Researcher: The target is primosomal replication protein N from Thermithiobacillus: MPNAGLDTNLTHLGGIIAQVDPVRYTPAGKIVHGFVLEHRSVLLEAGLPRHSHCRIRVVAIDLAPEQLALIQPQTGVVVSGFLARERVGRENRLVLHAQAVRAAQGKSV

The starting nanobody, numbered sequentially along its chain, is: QVQLQESGGGLVQAGGSLRLSCAVSGISVSTAIMYWYRQAPGKQRELVAIIYPKGKIYYADSAKGRFTISRDNTKNTVYLQMDNLKPEDTAVYYCNAGEGSNNYWGQGTQVTVSS

Predicted structure:
């Protein structure tokens, strides 16, 4: 059955890894990487340039070996995945759950 | 101060073995993700092996079956045992760790495999 679009949750975000967390593990023993992705760009909004700057926490589980080398501070990546809420203490925050991580070139301007 | 210092490189005949060491201070090899990379002349730096805090290990395809990463938590040292060496393994080998916002590299150790 095709969905009606309500099940769509896909984000592609490029940026620089600003910091990496200590690894965590699922109950099944899979490795969980957490990091902060910092995005900076100039994008068109209603035909006008707009500076876009954000920092988002990314969670990636069980990455392939070639992707593992990318999860280091100051590495440029593009993350593809879905947004979900995570409770951290008393706060709720949006987290990008990575389905893919690939290398990117260039630096934020 | 975090320091990573590689040793154990050298010249070896094809088919031979070398054991590299990475002595670490300032962070613990038991809680950090530790990496070995290599860079051959004219090539980009490439991943060789990874060891995780709980001992999970990954190898690049070029290293699988010939190289073994390990660590000694009491000496705070990571090792790379390289067996059945080939001329294409000739490179500078680097130890690496990332923690927080910092990315730490050793100075590298040269491995040269002659035919």

Modeller: All structures and changes in binding discussed here are computed predictions, with no measurement to confirm them.

Researcher: The first mutation is Gly98Tyr, in the binder's CDR3, where glycine just grazes target Gln72 and Pro73. What happens?

Modeller: The calculation disfavors it, so the starting design remains the incumbent. The variant cannot be placed reliably on the target; perhaps the ring is too bulky here.

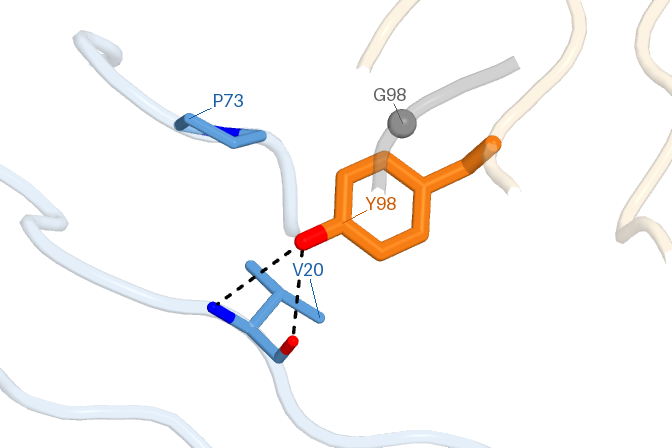
Gly98Tyr is shown with the old residue gray, the new one orange, and target Val20 and Pro73 blue. Each close-up shows one of several predicted models, with close polar atoms joined by dashes; a bond that most other predictions lack is treated as absent in the text.

Researcher: What about Pro53Val in CDR2? The proline rests against target Val23.

Modeller: It is predicted to be harmful. No dependable pose emerges to explain why, though proline's rigidity may help shape the loop.

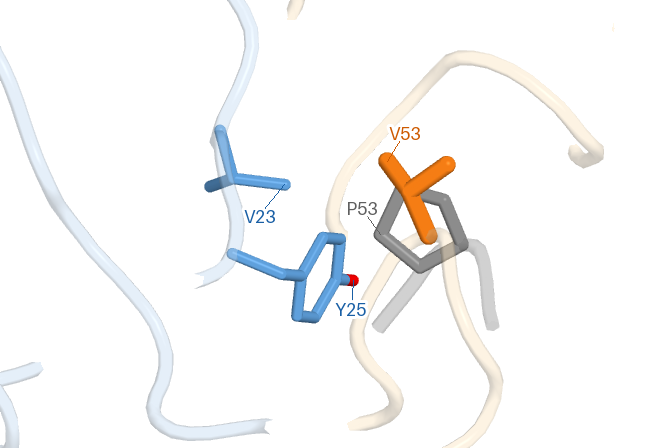
Pro53Val is overlaid on the earlier design's pose, beside target Val23 and Tyr25.

Researcher: And Tyr35Gln with Gly100Trp? The CDR1 tyrosine lies against target Gln72, and the CDR3 glycine shares a backbone hydrogen bond with target Val20.

Modeller: The pair is disfavored. With the binding geometry uncertain and both mutations made together, neither can be singled out.

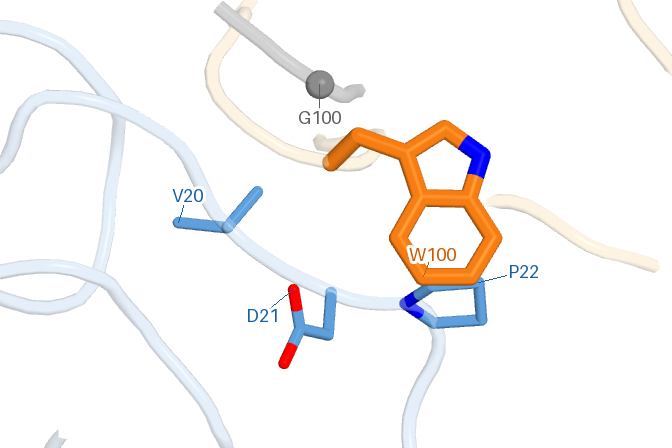
Gly100Trp is superimposed on the earlier design's pose, near target Val20, Asp21 and Pro22.

Researcher: Gly98Leu returns to the glycine that skims target Gln72 and Pro73. How does it fare?

Modeller: It is strongly favored by the calculation and becomes the incumbent. Leucine packs against both residues, probably filling space that glycine leaves empty and tyrosine fits poorly. The backbone hydrogen bond with target Val20 passes from binder Gly100 to Ser101, and binder Tyr58 reaches target Ile31. Meanwhile, target Gln72 loses its packing with binder Tyr35 and its hydrogen bond with binder Tyr37.

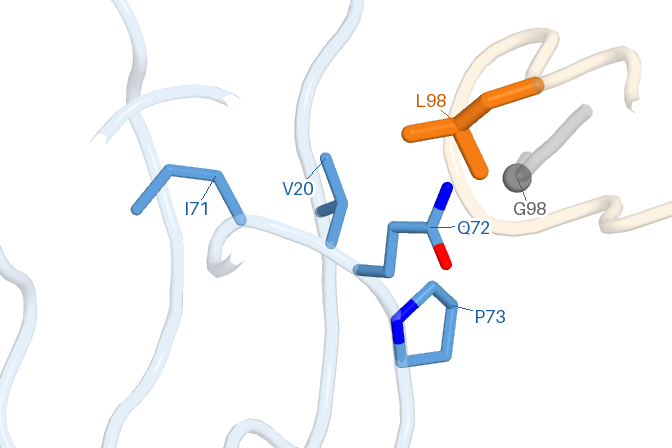
Gly98Leu appears with target Val20, Ile71, Gln72 and Pro73.

Researcher: On that background, what do Lys54Arg and Asn103Ser do? The CDR2 lysine contacts target Tyr25, and the CDR3 asparagine contacts target Pro73.

Modeller: Together they are predicted to be helpful, and both carry forward. Arginine stays against target Tyr25, while serine keeps target Pro73 and adds a hydrogen bond to target Gln72. Binder Tyr58 and Leu98 let go of target Ile31 and Gln72, respectively. The new bond could explain the gain, but arginine's share cannot be separated from it.

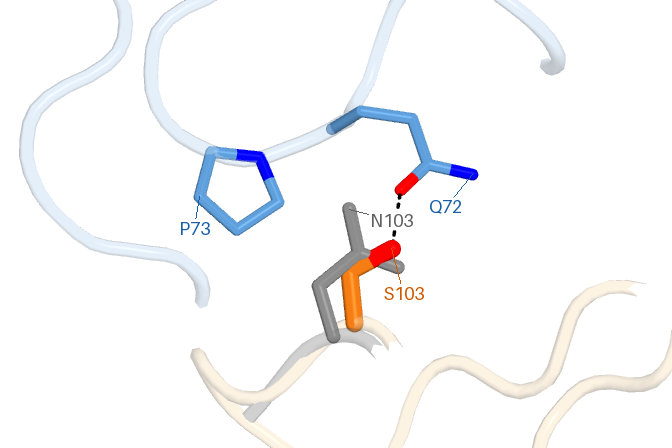
Asn103Ser is drawn beside target Gln72 and Pro73.

Researcher: Asn102Ser changes a CDR3 residue with no lasting target contact. What is predicted?

Modeller: It comes out harmless but no better, so the incumbent stays. Serine finds no stable partner either, which probably explains the indifference.

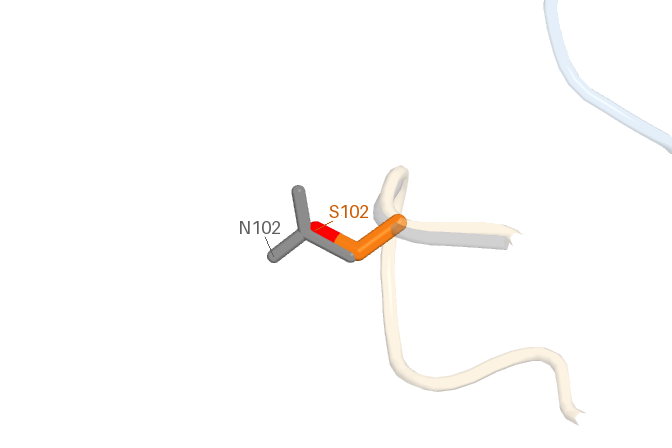
Asn102Ser is shown with no target residue near enough to draw.

Researcher: And Gly100Ser? That glycine now only brushes target Val20 and Pro22.

Modeller: The calculation is neutral, and glycine is retained. Serine lightly touches the same residues and target Asp21, apparently too little to matter. Elsewhere, binder Asp61 approaches the similarly charged target Glu66.

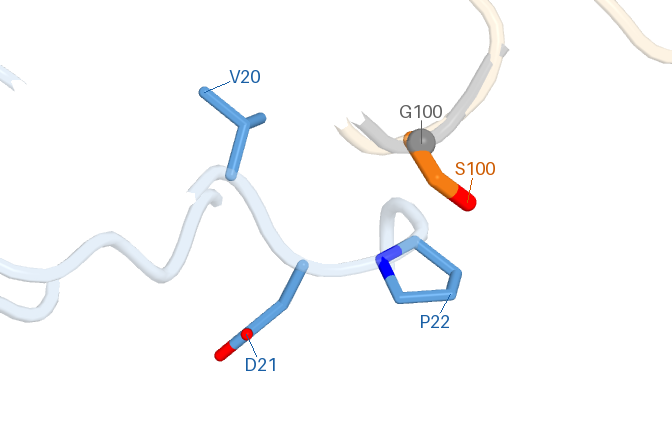
Gly100Ser appears alongside target Val20, Asp21 and Pro22.

Researcher: What about Tyr59Arg with Ser101Phe? The CDR2 tyrosine grazes target Pro65, while the CDR3 serine hydrogen-bonds to the backbone of target Val20.

Modeller: This variant is strongly disfavored. Arginine remains peripheral, while phenylalanine lies against target Gln19 and Pro22 without serine's hydrogen bonding. Binder Tyr37 regains its bond to target Gln72, and binder Tyr58 loses contact with target Pro65. Losing the link to the target backbone is a plausible cause, though the pairing leaves that open.

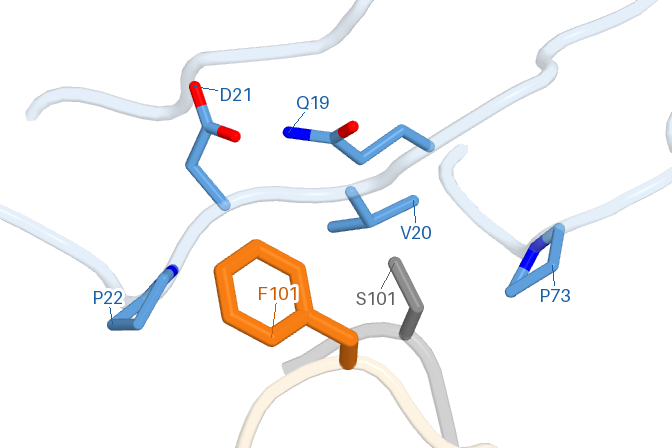
Ser101Phe is shown with target Gln19, Val20, Asp21, Pro22 and Pro73.

Researcher: Tyr58Leu replaces a CDR2 ring that sits against target Pro65 and Leu68. How does that go?

Modeller: The calculation favors it, and it joins the incumbent. Of those two contacts, leucine keeps only the proline. Binder Tyr35 now meets target Ala69, although binder Asp61 comes close to the negative charge of target Glu66. A smaller hydrophobic side chain may let the binder settle better against this target helix.

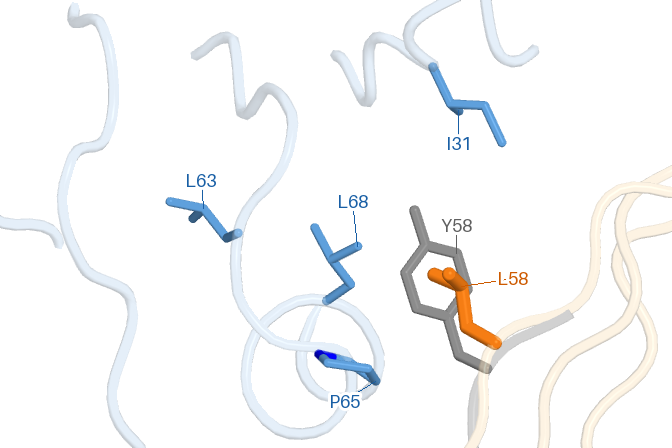
Tyr58Leu is drawn among target Ile31, Leu63, Pro65 and Leu68.

Researcher: Binder Leu98 now rests on target Pro73. What does Leu98Ile do?

Modeller: It is predicted to be harmful. Isoleucine touches target Val20, Gln72 and Pro73, binder Ile50 meets target Leu68, and binder Gly100 recovers its backbone bond with target Val20. However, binder Tyr35 and Leu58 lose their packing on the target helix, and binder Asp61 moves away from target Glu66. Branching next to the backbone may shift the whole binder, costing more than the local contacts repay.

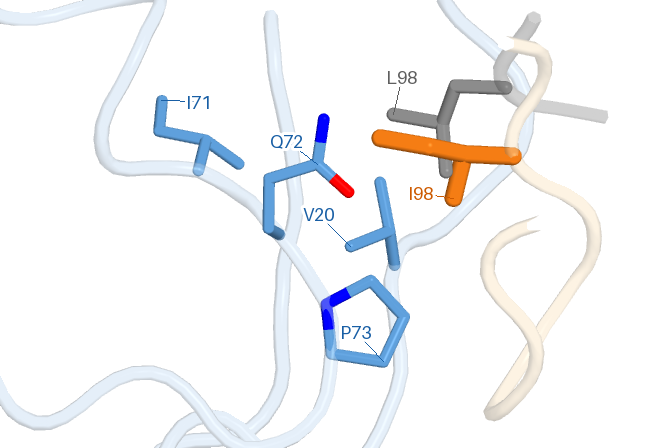
Leu98Ile appears with target Val20, Ile71, Gln72 and Pro73.

Researcher: And Leu98Tyr, replacing the same leucine on target Pro73?

Modeller: That is heavily disfavored. Tyrosine keeps the proline contact, lies against target Val20 and hydrogen-bonds to its backbone, while binder Tyr35 loses target Ala69. These contacts hardly explain so large a drop, but both tyrosine variants here suggest that the ring fits poorly.

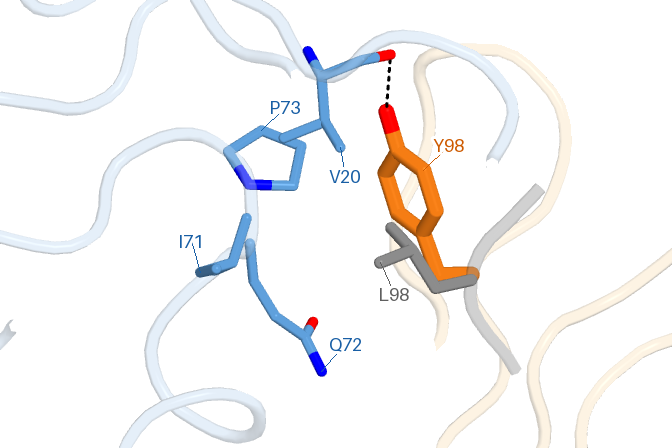
Leu98Tyr is shown beside target Val20, Ile71, Gln72 and Pro73.

Researcher: How about Tyr35Gly with Asn96Tyr? The tyrosine contacts target Ala69, and the CDR3 asparagine hydrogen-bonds to target Gln72.

Modeller: The predicted harm is large, and no trustworthy pose results. Removing a packing ring and enlarging a small hydrogen-bonding residue could each contribute.

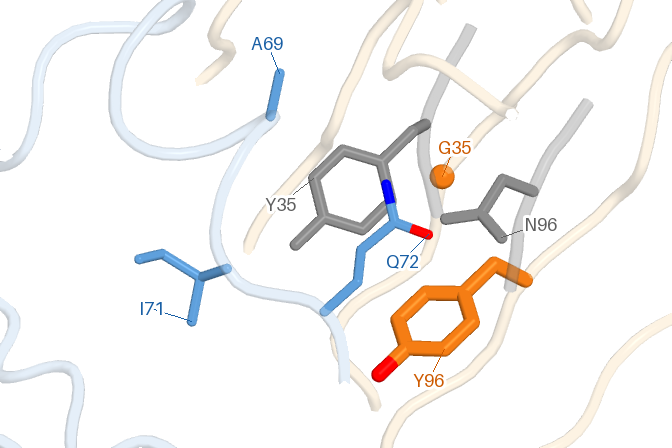
Tyr35Gly and Asn96Tyr are drawn with target Ala69, Ile71 and Gln72.

Researcher: In the incumbent, binder Gly100 only skims target Val20. What comes of Gly100Val?

Modeller: The calculation disfavors it. Valine gains packing against target Pro22, so the contacts offer no explanation. Since serine is tolerated, this bend in the loop may accommodate small residues more easily than bulky or branched ones.

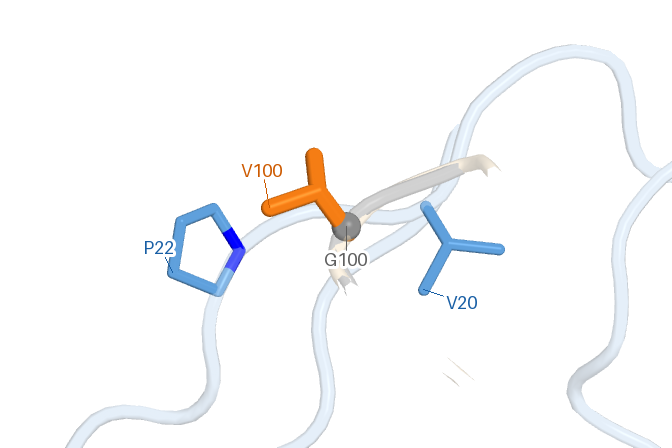
Gly100Val appears near target Val20 and Pro22.

Researcher: Arg54Glu reverses the charge of the residue lying against target Tyr25. With what result?

Modeller: It is predicted to be harmful. Glutamate keeps the packing and even hydrogen-bonds to that tyrosine, while binder Tyr35 loses target Ala69. The aromatic ring may prefer a long, positive neighbor such as lysine or arginine.

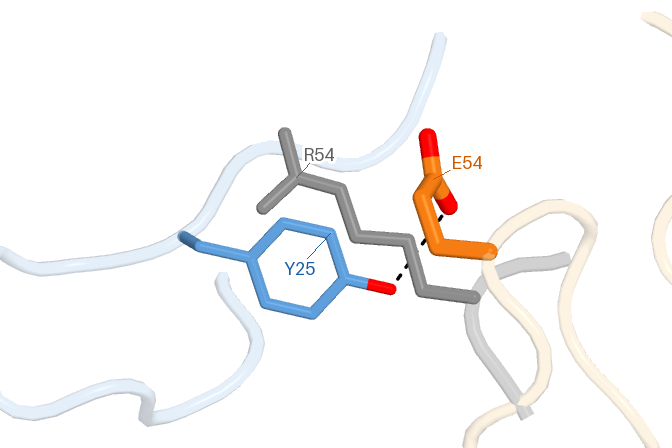
Arg54Glu is shown next to target Tyr25.

Researcher: What about Tyr59Asn, where the tyrosine scarcely reaches target Pro65?

Modeller: Predicted binding is essentially unchanged, and the incumbent stands. Asparagine makes the same glancing contact, suggesting that the ring contributes little.

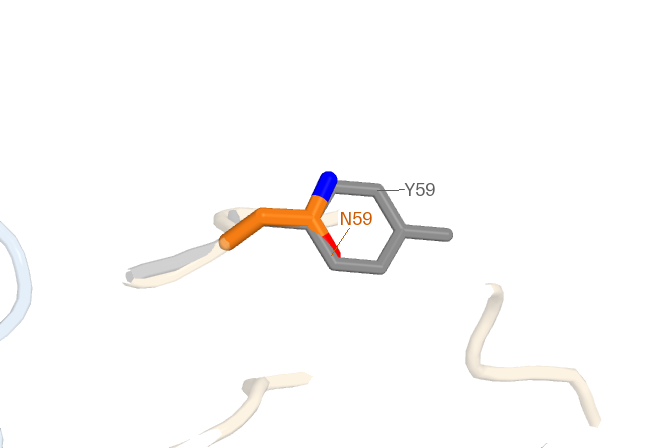
Tyr59Asn appears without any target residue close enough to draw.

Researcher: And Ser101Leu? The serine hydrogen-bonds to the backbone of target Val20.

Modeller: It is strongly disfavored by the calculation. Leucine loses that bond and merely brushes target Gln19 and Val20, while binder Tyr35 and Leu58 lose target Ala69 and Pro65. This single mutation supports the idea that serine anchors the loop, which also fits the earlier variant containing Ser101Phe.

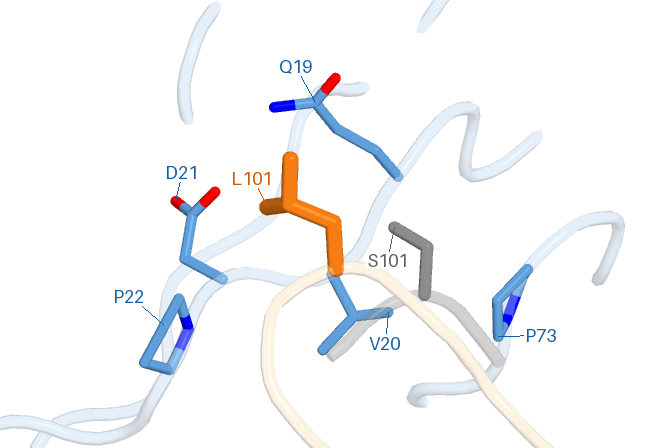
Ser101Leu is drawn with target Gln19, Val20, Asp21, Pro22 and Pro73.

Researcher: Which design is best overall?

Modeller: The incumbent carrying Lys54Arg, Tyr58Leu, Gly98Leu and Asn103Ser, which the calculation favors greatly over the start: QVQLQESGGGLVQAGGSLRLSCAVSGISVSTAIMYWYRQAPGKQRELVAIIYPRGKILYADSAKGRFTISRDNTKNTVYLQMDNLKPEDTAVYYCNALEGSNSYWGQGTQVTVSS

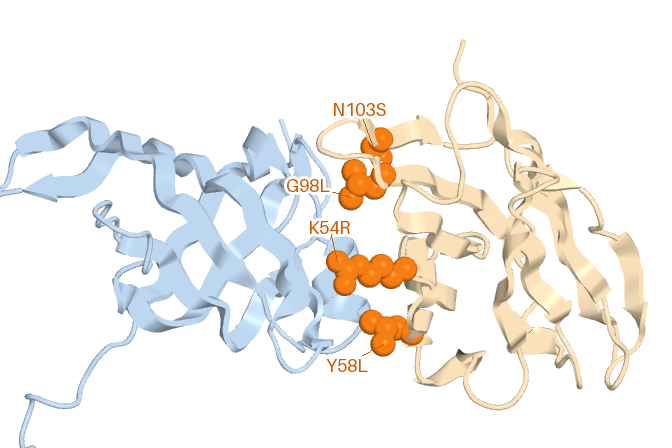
The whole final complex shows the target in pale blue and the binder in pale orange, with side chains that differ from the start as orange spheres.

Researcher: What does this target want from a binder?

Modeller: In CDR3, the predictions favor leucine at 98 against target Pro73, surrounded by small polar side chains. Binder Ser101 bonds to the backbone of target Val20, and binder Asn96 and Ser103 bond to target Gln72.

In CDR2, they favor proline at 53 on target Val23, a long positive side chain at 54 on target Tyr25, and leucine over tyrosine at 58 on target Pro65. Binder Tyr35, Tyr37 and Leu47 cover the target helix around Ala69, and binder Tyr52 spans target Val23, Ile31 and His33, although no variant tests these binder residues individually.

Binder positions 59 and 102 tolerate the small polar replacements tried. The predictions argue against tyrosine or isoleucine at 98, valine at 53 or 100, glutamate at 54, and large hydrophobic residues at 101. Several disfavored mutations add local contacts, so each is best judged by how the whole modelled interface responds.